User: The target is a helix-turn-helix regulatory protein of the LysR family, from Pasteurellaceae: MQKTDELRTIVSFIQASQAGSFTQAAEVLGLTPAAVSKNVSTLEKSLGVRLFNRTTRSLSLTNEGKQFAEQAKIAVELLTQASENLRQANIAPCQRPIATS

The starting antibody Fv, numbered sequentially along each chain, is: VH: EVQLQESGPSLVKPSQTLSLTCSVTGDSVSRQAWSWIRKFPGNKLEYMGYIDRYGDKGYHPSLKSRISITRDTSKNQHYLQLSSVTTEDTATYYCANLNRFYWGEGTLVTVSA VL: DIVLTQSPATLSVTPGDSVSLSCRASQSVGDNLHWYQQKSHESPRLLIKYASTLGSGIPSRFSGSGSGTDFTLSINSVETEDFGMYFCQQFLGDLATFGGGTKLEIK

Co-folded model of the target and the binder:
């Protein structure tokens, strides 16, 4: 799997876990619901574990899914913060914020 | 407000290629999924296909050999091409975003000798 | 692909009647089932999204119910502007599909 494709599958998983629905995740992501579902299945195959339970009414995370979602959200937050730090340095060149929270 | 507007010829001869443009305002073509749907005489709707945010495409199996959906992000437009048309392709053509429920006004295309 | 079967094909009613339109999916679509109204020479108008959520600006006499394979659009006290075509639509599968439609007409 190309790194770009792997990141797309992780983004699909995070959004589906937050929305509780492949359909609603697709709305946010600009994808089809089938594409979100396939991305999640691709991620599960790549990791060798199931991330969602296959129940009929709502999308729920497995234990592995909860652990991965927590780590994946942190990683995305770190990337988001790093990008924001660069934008702030570009607007305010005097000093960069120190990452202290 | 998001607006979708179809444009293109209203009359196409058999065996030619039908080419339509969907112009989008109020949303970004590069960040959304966009679909084409047509309505035949007799009020039957057919989903034709889509192009998504990553540029991936899906087409109705009966059209797969004749259809192309593309986009131009700099013009904020997406396009339908349908080759080798026959009179059975006469329909009102819509562009849409089915995730957010935006529809264009539709354009009637007649295929006639 | 997922086939949507609408019934009845035509429903003749008097204004003030309450009606129900049916849509059945060939396999489960969860709540990914939407209802549109389409009048002659107009674009489809979203009535109900995700089986039961009323679309923006749609009168409360419209309601939707169901999940999985069996779905219903209900119109409480039909008004004269409600006559026209009604379609169900899903987009859970690889491609969206539409039902064959129900024509709501004046008796």
């Amino acid at each position: 799997m190309q790194k770009t494709d792997e990141l797309r599958t992780i983004v699909s998983f995070i959004q589906a876990s937050q929305a509780g629905s492949f359909t609603q995740a697709a709305e946010v992501l600009g994808l089809t619901p089938a594409a979100v579902s396939k991305n999640v299945s691709t991620l599960e195959k790549s990791l060798g574990v199931r991330l969602f339970n296959r129940t009929t009414r709502s999308l729920s995370l497995t234990n592995e899914g909860k652990q991965f979602a927590e780590q994946a959200k942190i990683a995305v937050e770190l990337l988001t913060q790093a990008s924001e730090n660069l934008r702030q340095a570009n607007i305010a060149p005097c000093q960069r914020p120190i990452a202290t929270s | 407000e998001v607006q979708l507007q179809e444009s293109g010829p209203s009359l196409v001869k058999p065996s030619q290629t039908l080419s339509l443009t969907c112009s989008v305002t109020g949303d970004s073509v590069s960040r959304q999924a966009w679909s084409w749907i047509r309505k035949f005489p007799g009020n039957k709707l057919e989903y034709m296909g889509y192009i998504d945010r990553y540029g991936d495409k899906g087409y109705h199996p009966s059209l797969k050999s004749r259809i192309s959906i593309t986009r131009d992000t700099s013009k904020n437009q997406h396009y339908l091409q349908l080759s080798s048309v026959t009179t059975e392709d006469t329909a009102t053509y819509y562009c849409a975003n089915l995730n957010r429920f935006y529809w264009g006004e539709g354009t009637l295309v007649t295929v006639s000798a | 692909d997922i086939v949507l079967t609408q019934s009845p094909a035509t429903l003749s009613v008097t204004p003030g009647d309450s009606v129900s339109l049916s849509c059945r999916a060939s396999q489960s679509v969860g709540d990914n089932l939407h209802w549109y109204q389409q009048k002659s020479h107009e674009s489809p108008r979203l009535l109900i999204k995700y089986a039961s959520t009323l679309g923006s600006g749609i009168p409360s006499r419209f309601s939707g119910s169901g999940s999985g394979t069996d779905f219903t659009l209900s119109i409480n006290s039909v008004e004269t502007e409600d006559f026209g075509m009604y379609f169900c639509q899903q987009f859970l599968g690889d491609l969206a599909t539409f039902g064959g439609g129900t024509k709501l007409e004046i008796k």

Where does it sit?

Reply: On the target's G30-L31-T32 loop and the helices around it. VH A33, D52 and Y54 gather around target L31, while VH N99 in CDR-H3 hydrogen-bonds to the backbone of target A26 and L31. All structures and outcomes here come from computer prediction, not measurement.

User: True or false: VL F91V/D94Q makes this first incumbent a weaker binder.

Reply: True, it is predicted to be weaker. In CDR-L3, the VL F91 ring rests against target T32 and P33, whereas valine only grazes target T23 and P33. VL 94 brushes target A34 either way, so the missing ring is the likelier cause.

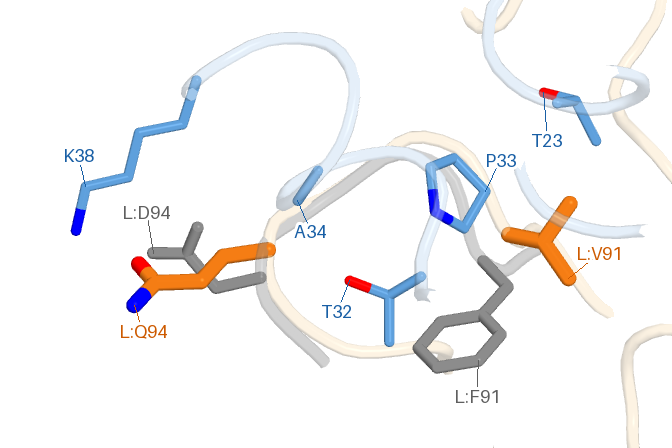
VL F91V/D94Q near target T32, P33 and A34, with old side chains gray, new ones orange and target residues blue. Here and below, any dashes link polar atoms that lie close in one sampled model; the text counts only contacts that most of the models share.

User: Tell me if VH Y50I/VL N32D compromises binding.

Reply: Yes, predicted binding is badly compromised. VH 50 in CDR-H2 still meets target T32, and VL 32 in CDR-L1 still meets target T23, but VH A33 loses its contact with target L31. The small change in contacts hardly explains so large a drop.

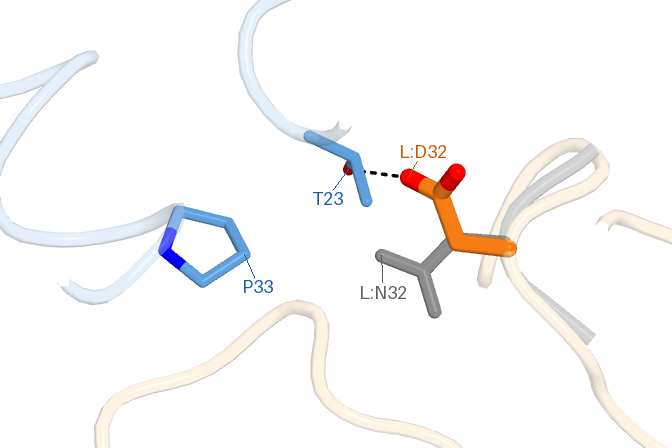
VL N32D beside target T23 and P33.

User: Does VL N32L/F91A weaken binding?

Reply: Yes, sharply, in the prediction. Leucine only skims target T23, where asparagine sat snugly, and alanine gives up target T32 while just reaching P33. Both VL contacts fade together, so neither swap can take the blame alone.

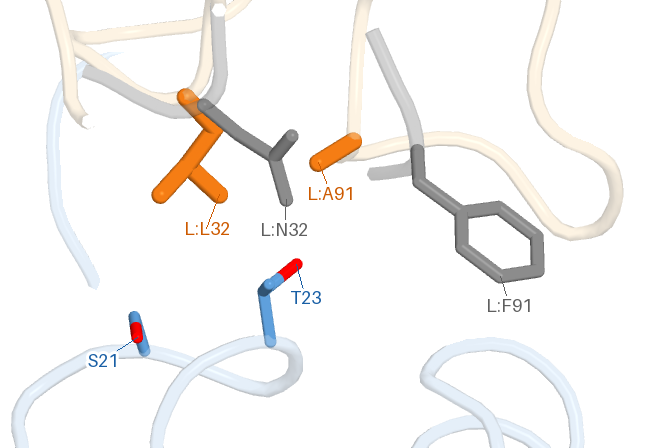
VL N32L/F91A near target S21 and T23, with the old binder laid onto the new pose.

User: Is VH D52L/N99D a favourable change?

Reply: No, it is computed to be strongly unfavourable, and the mutant cannot be placed reliably. VH D52 lay against target L31, and VH N99 bonded to target backbone while touching E27. Aspartate lacks asparagine's hydrogen-bond donor and might repel that glutamate.

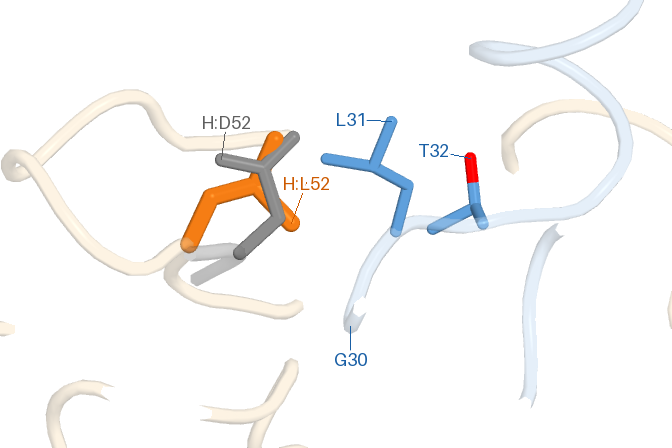
VH D52L by target G30, L31 and T32, with the mutant laid onto the incumbent's pose.

User: True or false: VH Y54I/R100Q makes it a weaker binder.

Reply: True, it is predicted to be much weaker, with no dependable binding position. VH Y54 in CDR-H2 spanned target R8 and L31, while VH R100 in CDR-H3 only brushed target E27 and V28. Losing the broad ring may matter more, though the positive charge goes too.

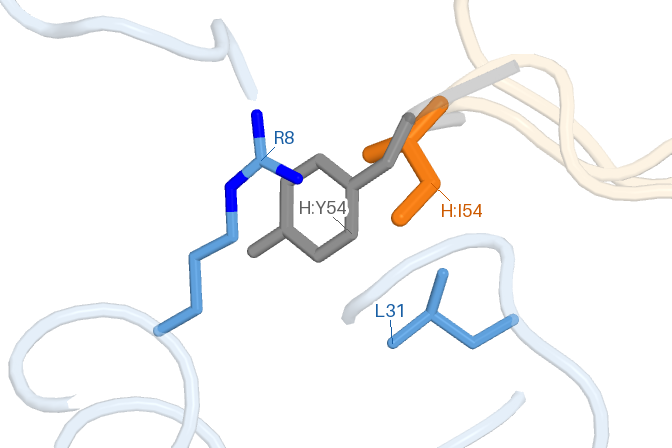
VH Y54I beside target R8 and L31.

User: Tell me if VH A33V/VL G55A compromises binding.

Reply: It doesn't; it strengthens predicted binding, and this mutant becomes the incumbent. Valine in CDR-H1 keeps alanine's contact with target L31 and adds G30, while VH R100 settles against target E27. VL 55 in CDR-L2 makes no lasting contact either way, so valine filling space beside the loop is the plausible, though unisolated, cause.

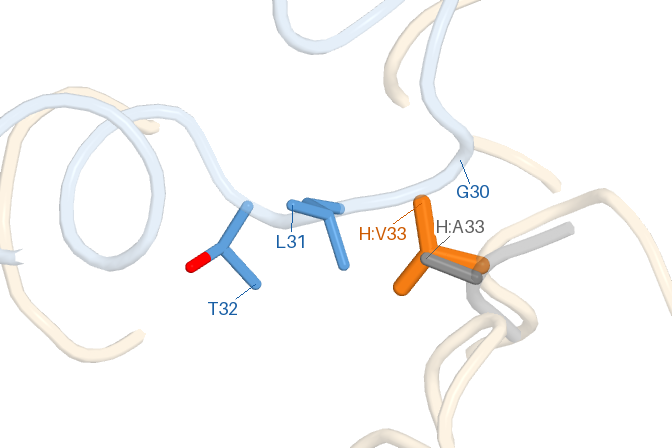
VH A33V beside target G30, L31 and T32.

User: Does VH Y50S/VL L92M weaken binding?

Reply: Yes, the model says it does. Serine scarcely reaches target T32, which tyrosine covered. Methionine in CDR-L3 stays peripheral, adding a faint touch on target P33. VL N32 and Y50 gain contacts with target T23 and Q24 respectively, apparently without compensating.

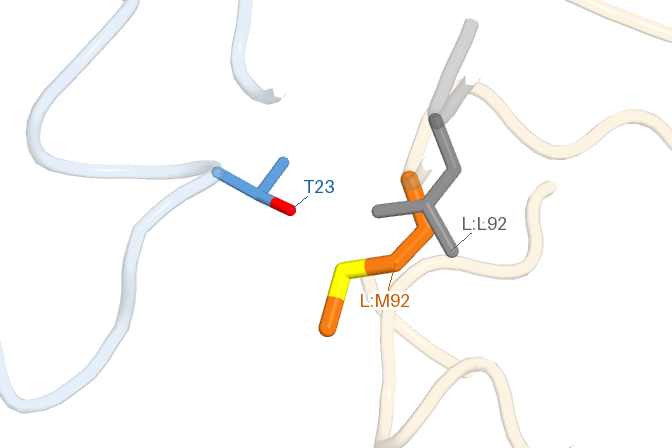
VL L92M near target T23.

User: Is VH D52R/N99L a favourable change?

Reply: No, it is predicted to be very unfavourable, and no trustworthy arrangement emerges. Arginine puts bulk and reversed charge beside target L31, and leucine's side chain cannot make asparagine's bonds to target backbone. These positions again change together, so their effects remain entangled.

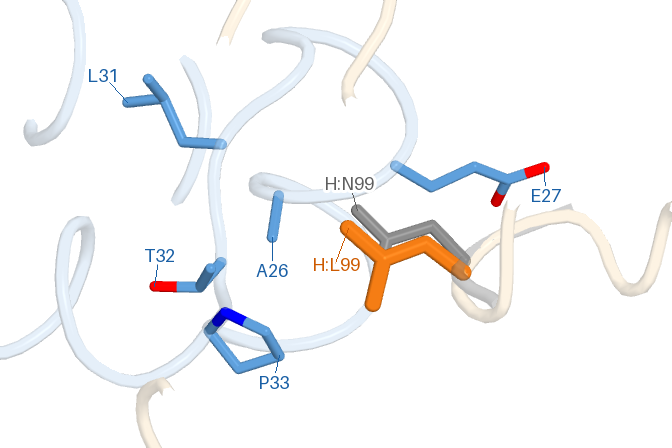
VH N99L by target A26, E27 and L31, with the mutant laid onto the incumbent's pose.

User: True or false: VH Q32K/V33F makes it a weaker binder.

Reply: True, modelled binding is weaker. In CDR-H1, lysine loses glutamine's light touch on target E27 and G30. Phenylalanine keeps target G30 and L31 and adds T32, so extra contact is no guarantee. The ring may crowd the loop, but the contacts don't settle it.

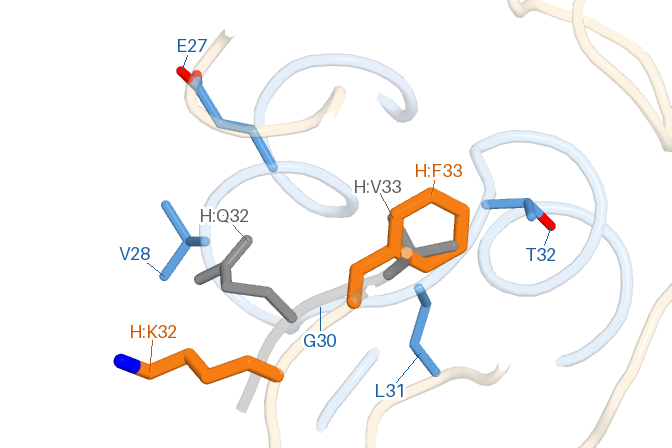
VH Q32K/V33F near target E27, G30, L31 and T32.

User: Tell me if VH Y54S/VL L92I compromises binding.

Reply: Yes, severely, according to the prediction. Serine loses target R8 and hardly reaches L31, while isoleucine remains marginal. VH R53 loses a bond to target L29 backbone and VH R100 slips off target E27, although VL D94 gains a hydrogen bond to target T32. Both mutants lacking VH Y54 fare badly, suggesting that its ring matters.

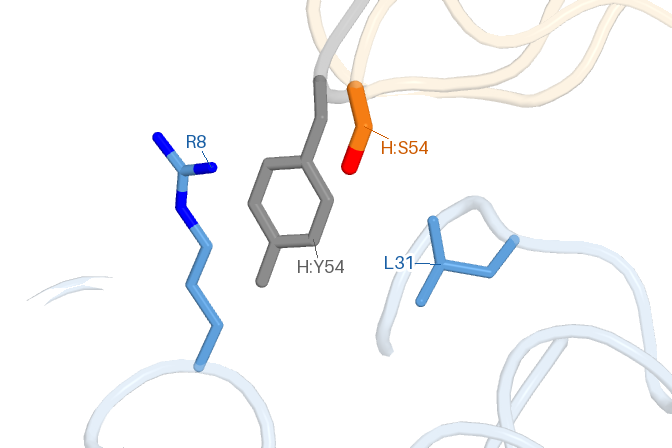
VH Y54S beside target R8 and L31.

User: Does VH R53W/N99W weaken binding?

Reply: Yes, predicted binding falls steeply, and the placement becomes uncertain. VH R53 in CDR-H2 bonded to the backbone of target L29 and G30, and VH N99 to that of target A26 and L31. Tryptophans may be too bulky for such close approaches.

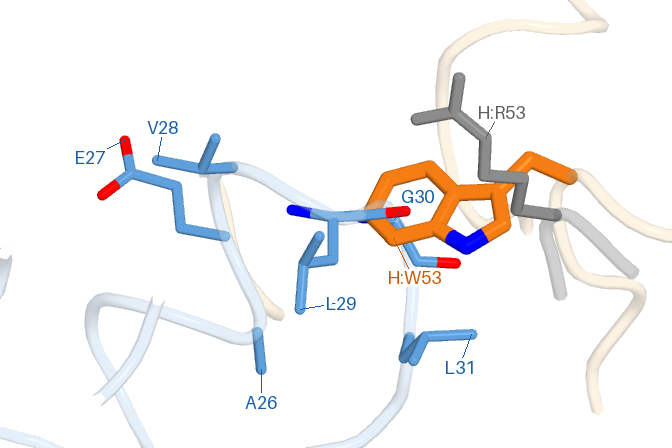
VH R53W by target L29, G30 and L31, with the mutant laid onto the incumbent's pose.

User: Is VH R100Y/VL F91I a favourable change?

Reply: No, it is computed to be unfavourable. Tyrosine preserves arginine's contact and backbone bond with target E27, and VL Y50 gains a bond there too. However, isoleucine holds target P33 without T32, and VH R53 loses its bond to target L29. The lost ring or the lost charge could be responsible.

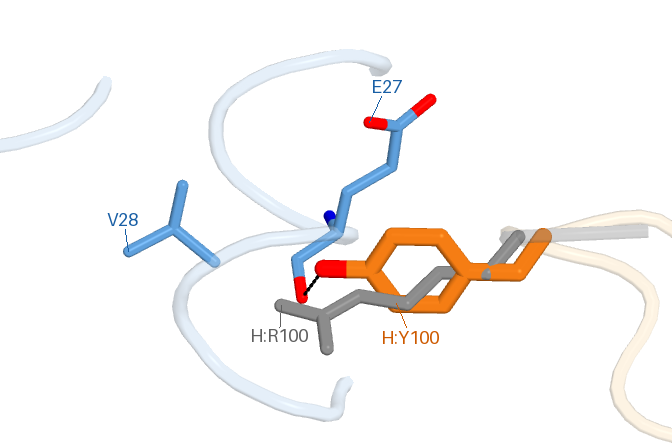
VH R100Y beside target E27 and V28.

User: True or false: VH V33T/R53P makes it a weaker binder.

Reply: True, weaker binding is expected. Threonine trades valine's nonpolar contacts for hydrogen bonds to target G30. Proline, which cannot donate a hydrogen bond, touches target G30 and L31 but loses arginine's backbone bonds. VH R100 and VL F91 also lose contact with target E27 and P33 respectively, and a new salt bridge from VH D56 to target R8 seems insufficient to make up for it.

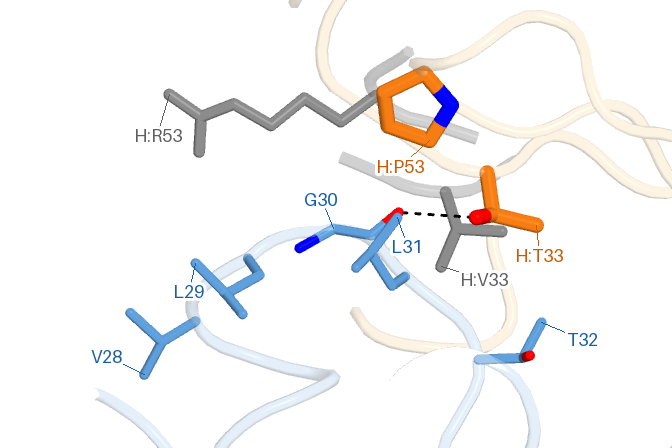
VH V33T/R53P along target L29, G30 and L31.

User: Tell me if VH R53S/VL G30D compromises binding.

Reply: It doesn't; predicted binding strengthens, making this the incumbent. Serine keeps arginine's bonds to target L29 and G30 and adds a further link to the G30 backbone. A short hydroxyl probably suits this exposed turn. VL 30 in CDR-L1 has no persistent contact before or after, though an indirect contribution remains possible.

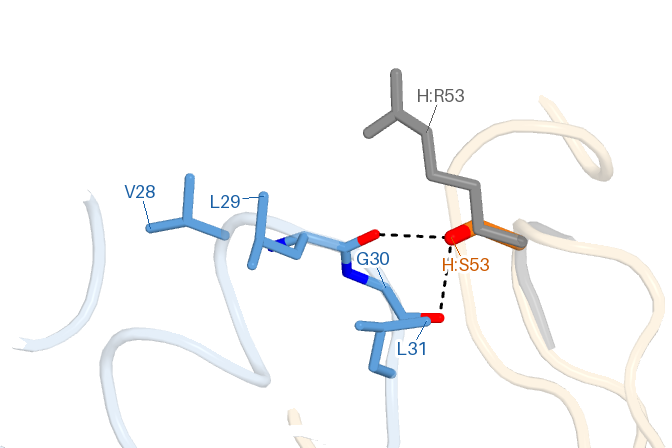
VH R53S beside target L29, G30 and L31.

User: Does VH R100T/VL F91K weaken binding?

Reply: Yes, it does in the prediction. The incumbent's VH R100 forms a salt bridge with target E27, which short, neutral threonine only grazes. Lysine abandons phenylalanine's contact with target T32 and just brushes P33. Either loss could account for the result.

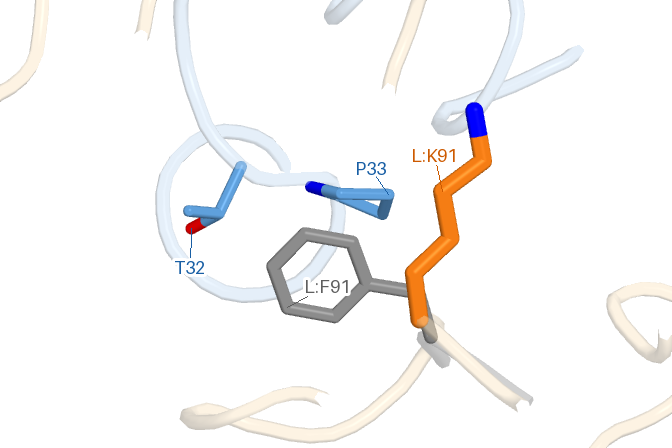
VL F91K beside target T32 and P33.

User: Which design comes out best overall?

Reply: The one carrying VH A33V/R53S and VL G30D/G55A, which is predicted to bind far better than the start, with a confidently modelled interface: VH: EVQLQESGPSLVKPSQTLSLTCSVTGDSVSRQVWSWIRKFPGNKLEYMGYIDSYGDKGYHPSLKSRISITRDTSKNQHYLQLSSVTTEDTATYYCANLNRFYWGEGTLVTVSA VL: DIVLTQSPATLSVTPGDSVSLSCRASQSVDDNLHWYQQKSHESPRLLIKYASTLASGIPSRFSGSGSGTDFTLSINSVETEDFGMYFCQQFLGDLATFGGGTKLEIK

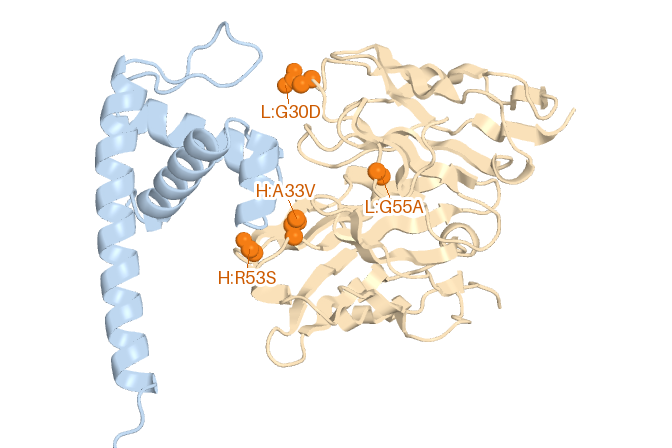
The final complex, with the target pale blue, the binder pale orange and side chains that differ from the start as orange spheres.

User: What does this target want from a binder?

Reply: The predictions favour a close fit around its G30-L31-T32 loop. That means a modest nonpolar valine at VH 33, aspartate retained at VH 52, and compact hydrogen bonders for the target's backbone, serine at VH 53 and asparagine at VH 99.

Around that centre they favour aromatic rings: VH Y54 across target R8 and L31, with VH Y50 and VL F91 on target T32. Positively charged VH R100 complements target E27, while VL N32 hydrogen-bonds to target T23 and VL Y50 lies against it.

They argue against replacing those interface rings at VH 50, VH 54 or VL 91, adding bulky aromatics at VH 33, 53 or 99, or disturbing the backbone hydrogen bonds. Since every mutant pairs two swaps, these single-position preferences remain inferences.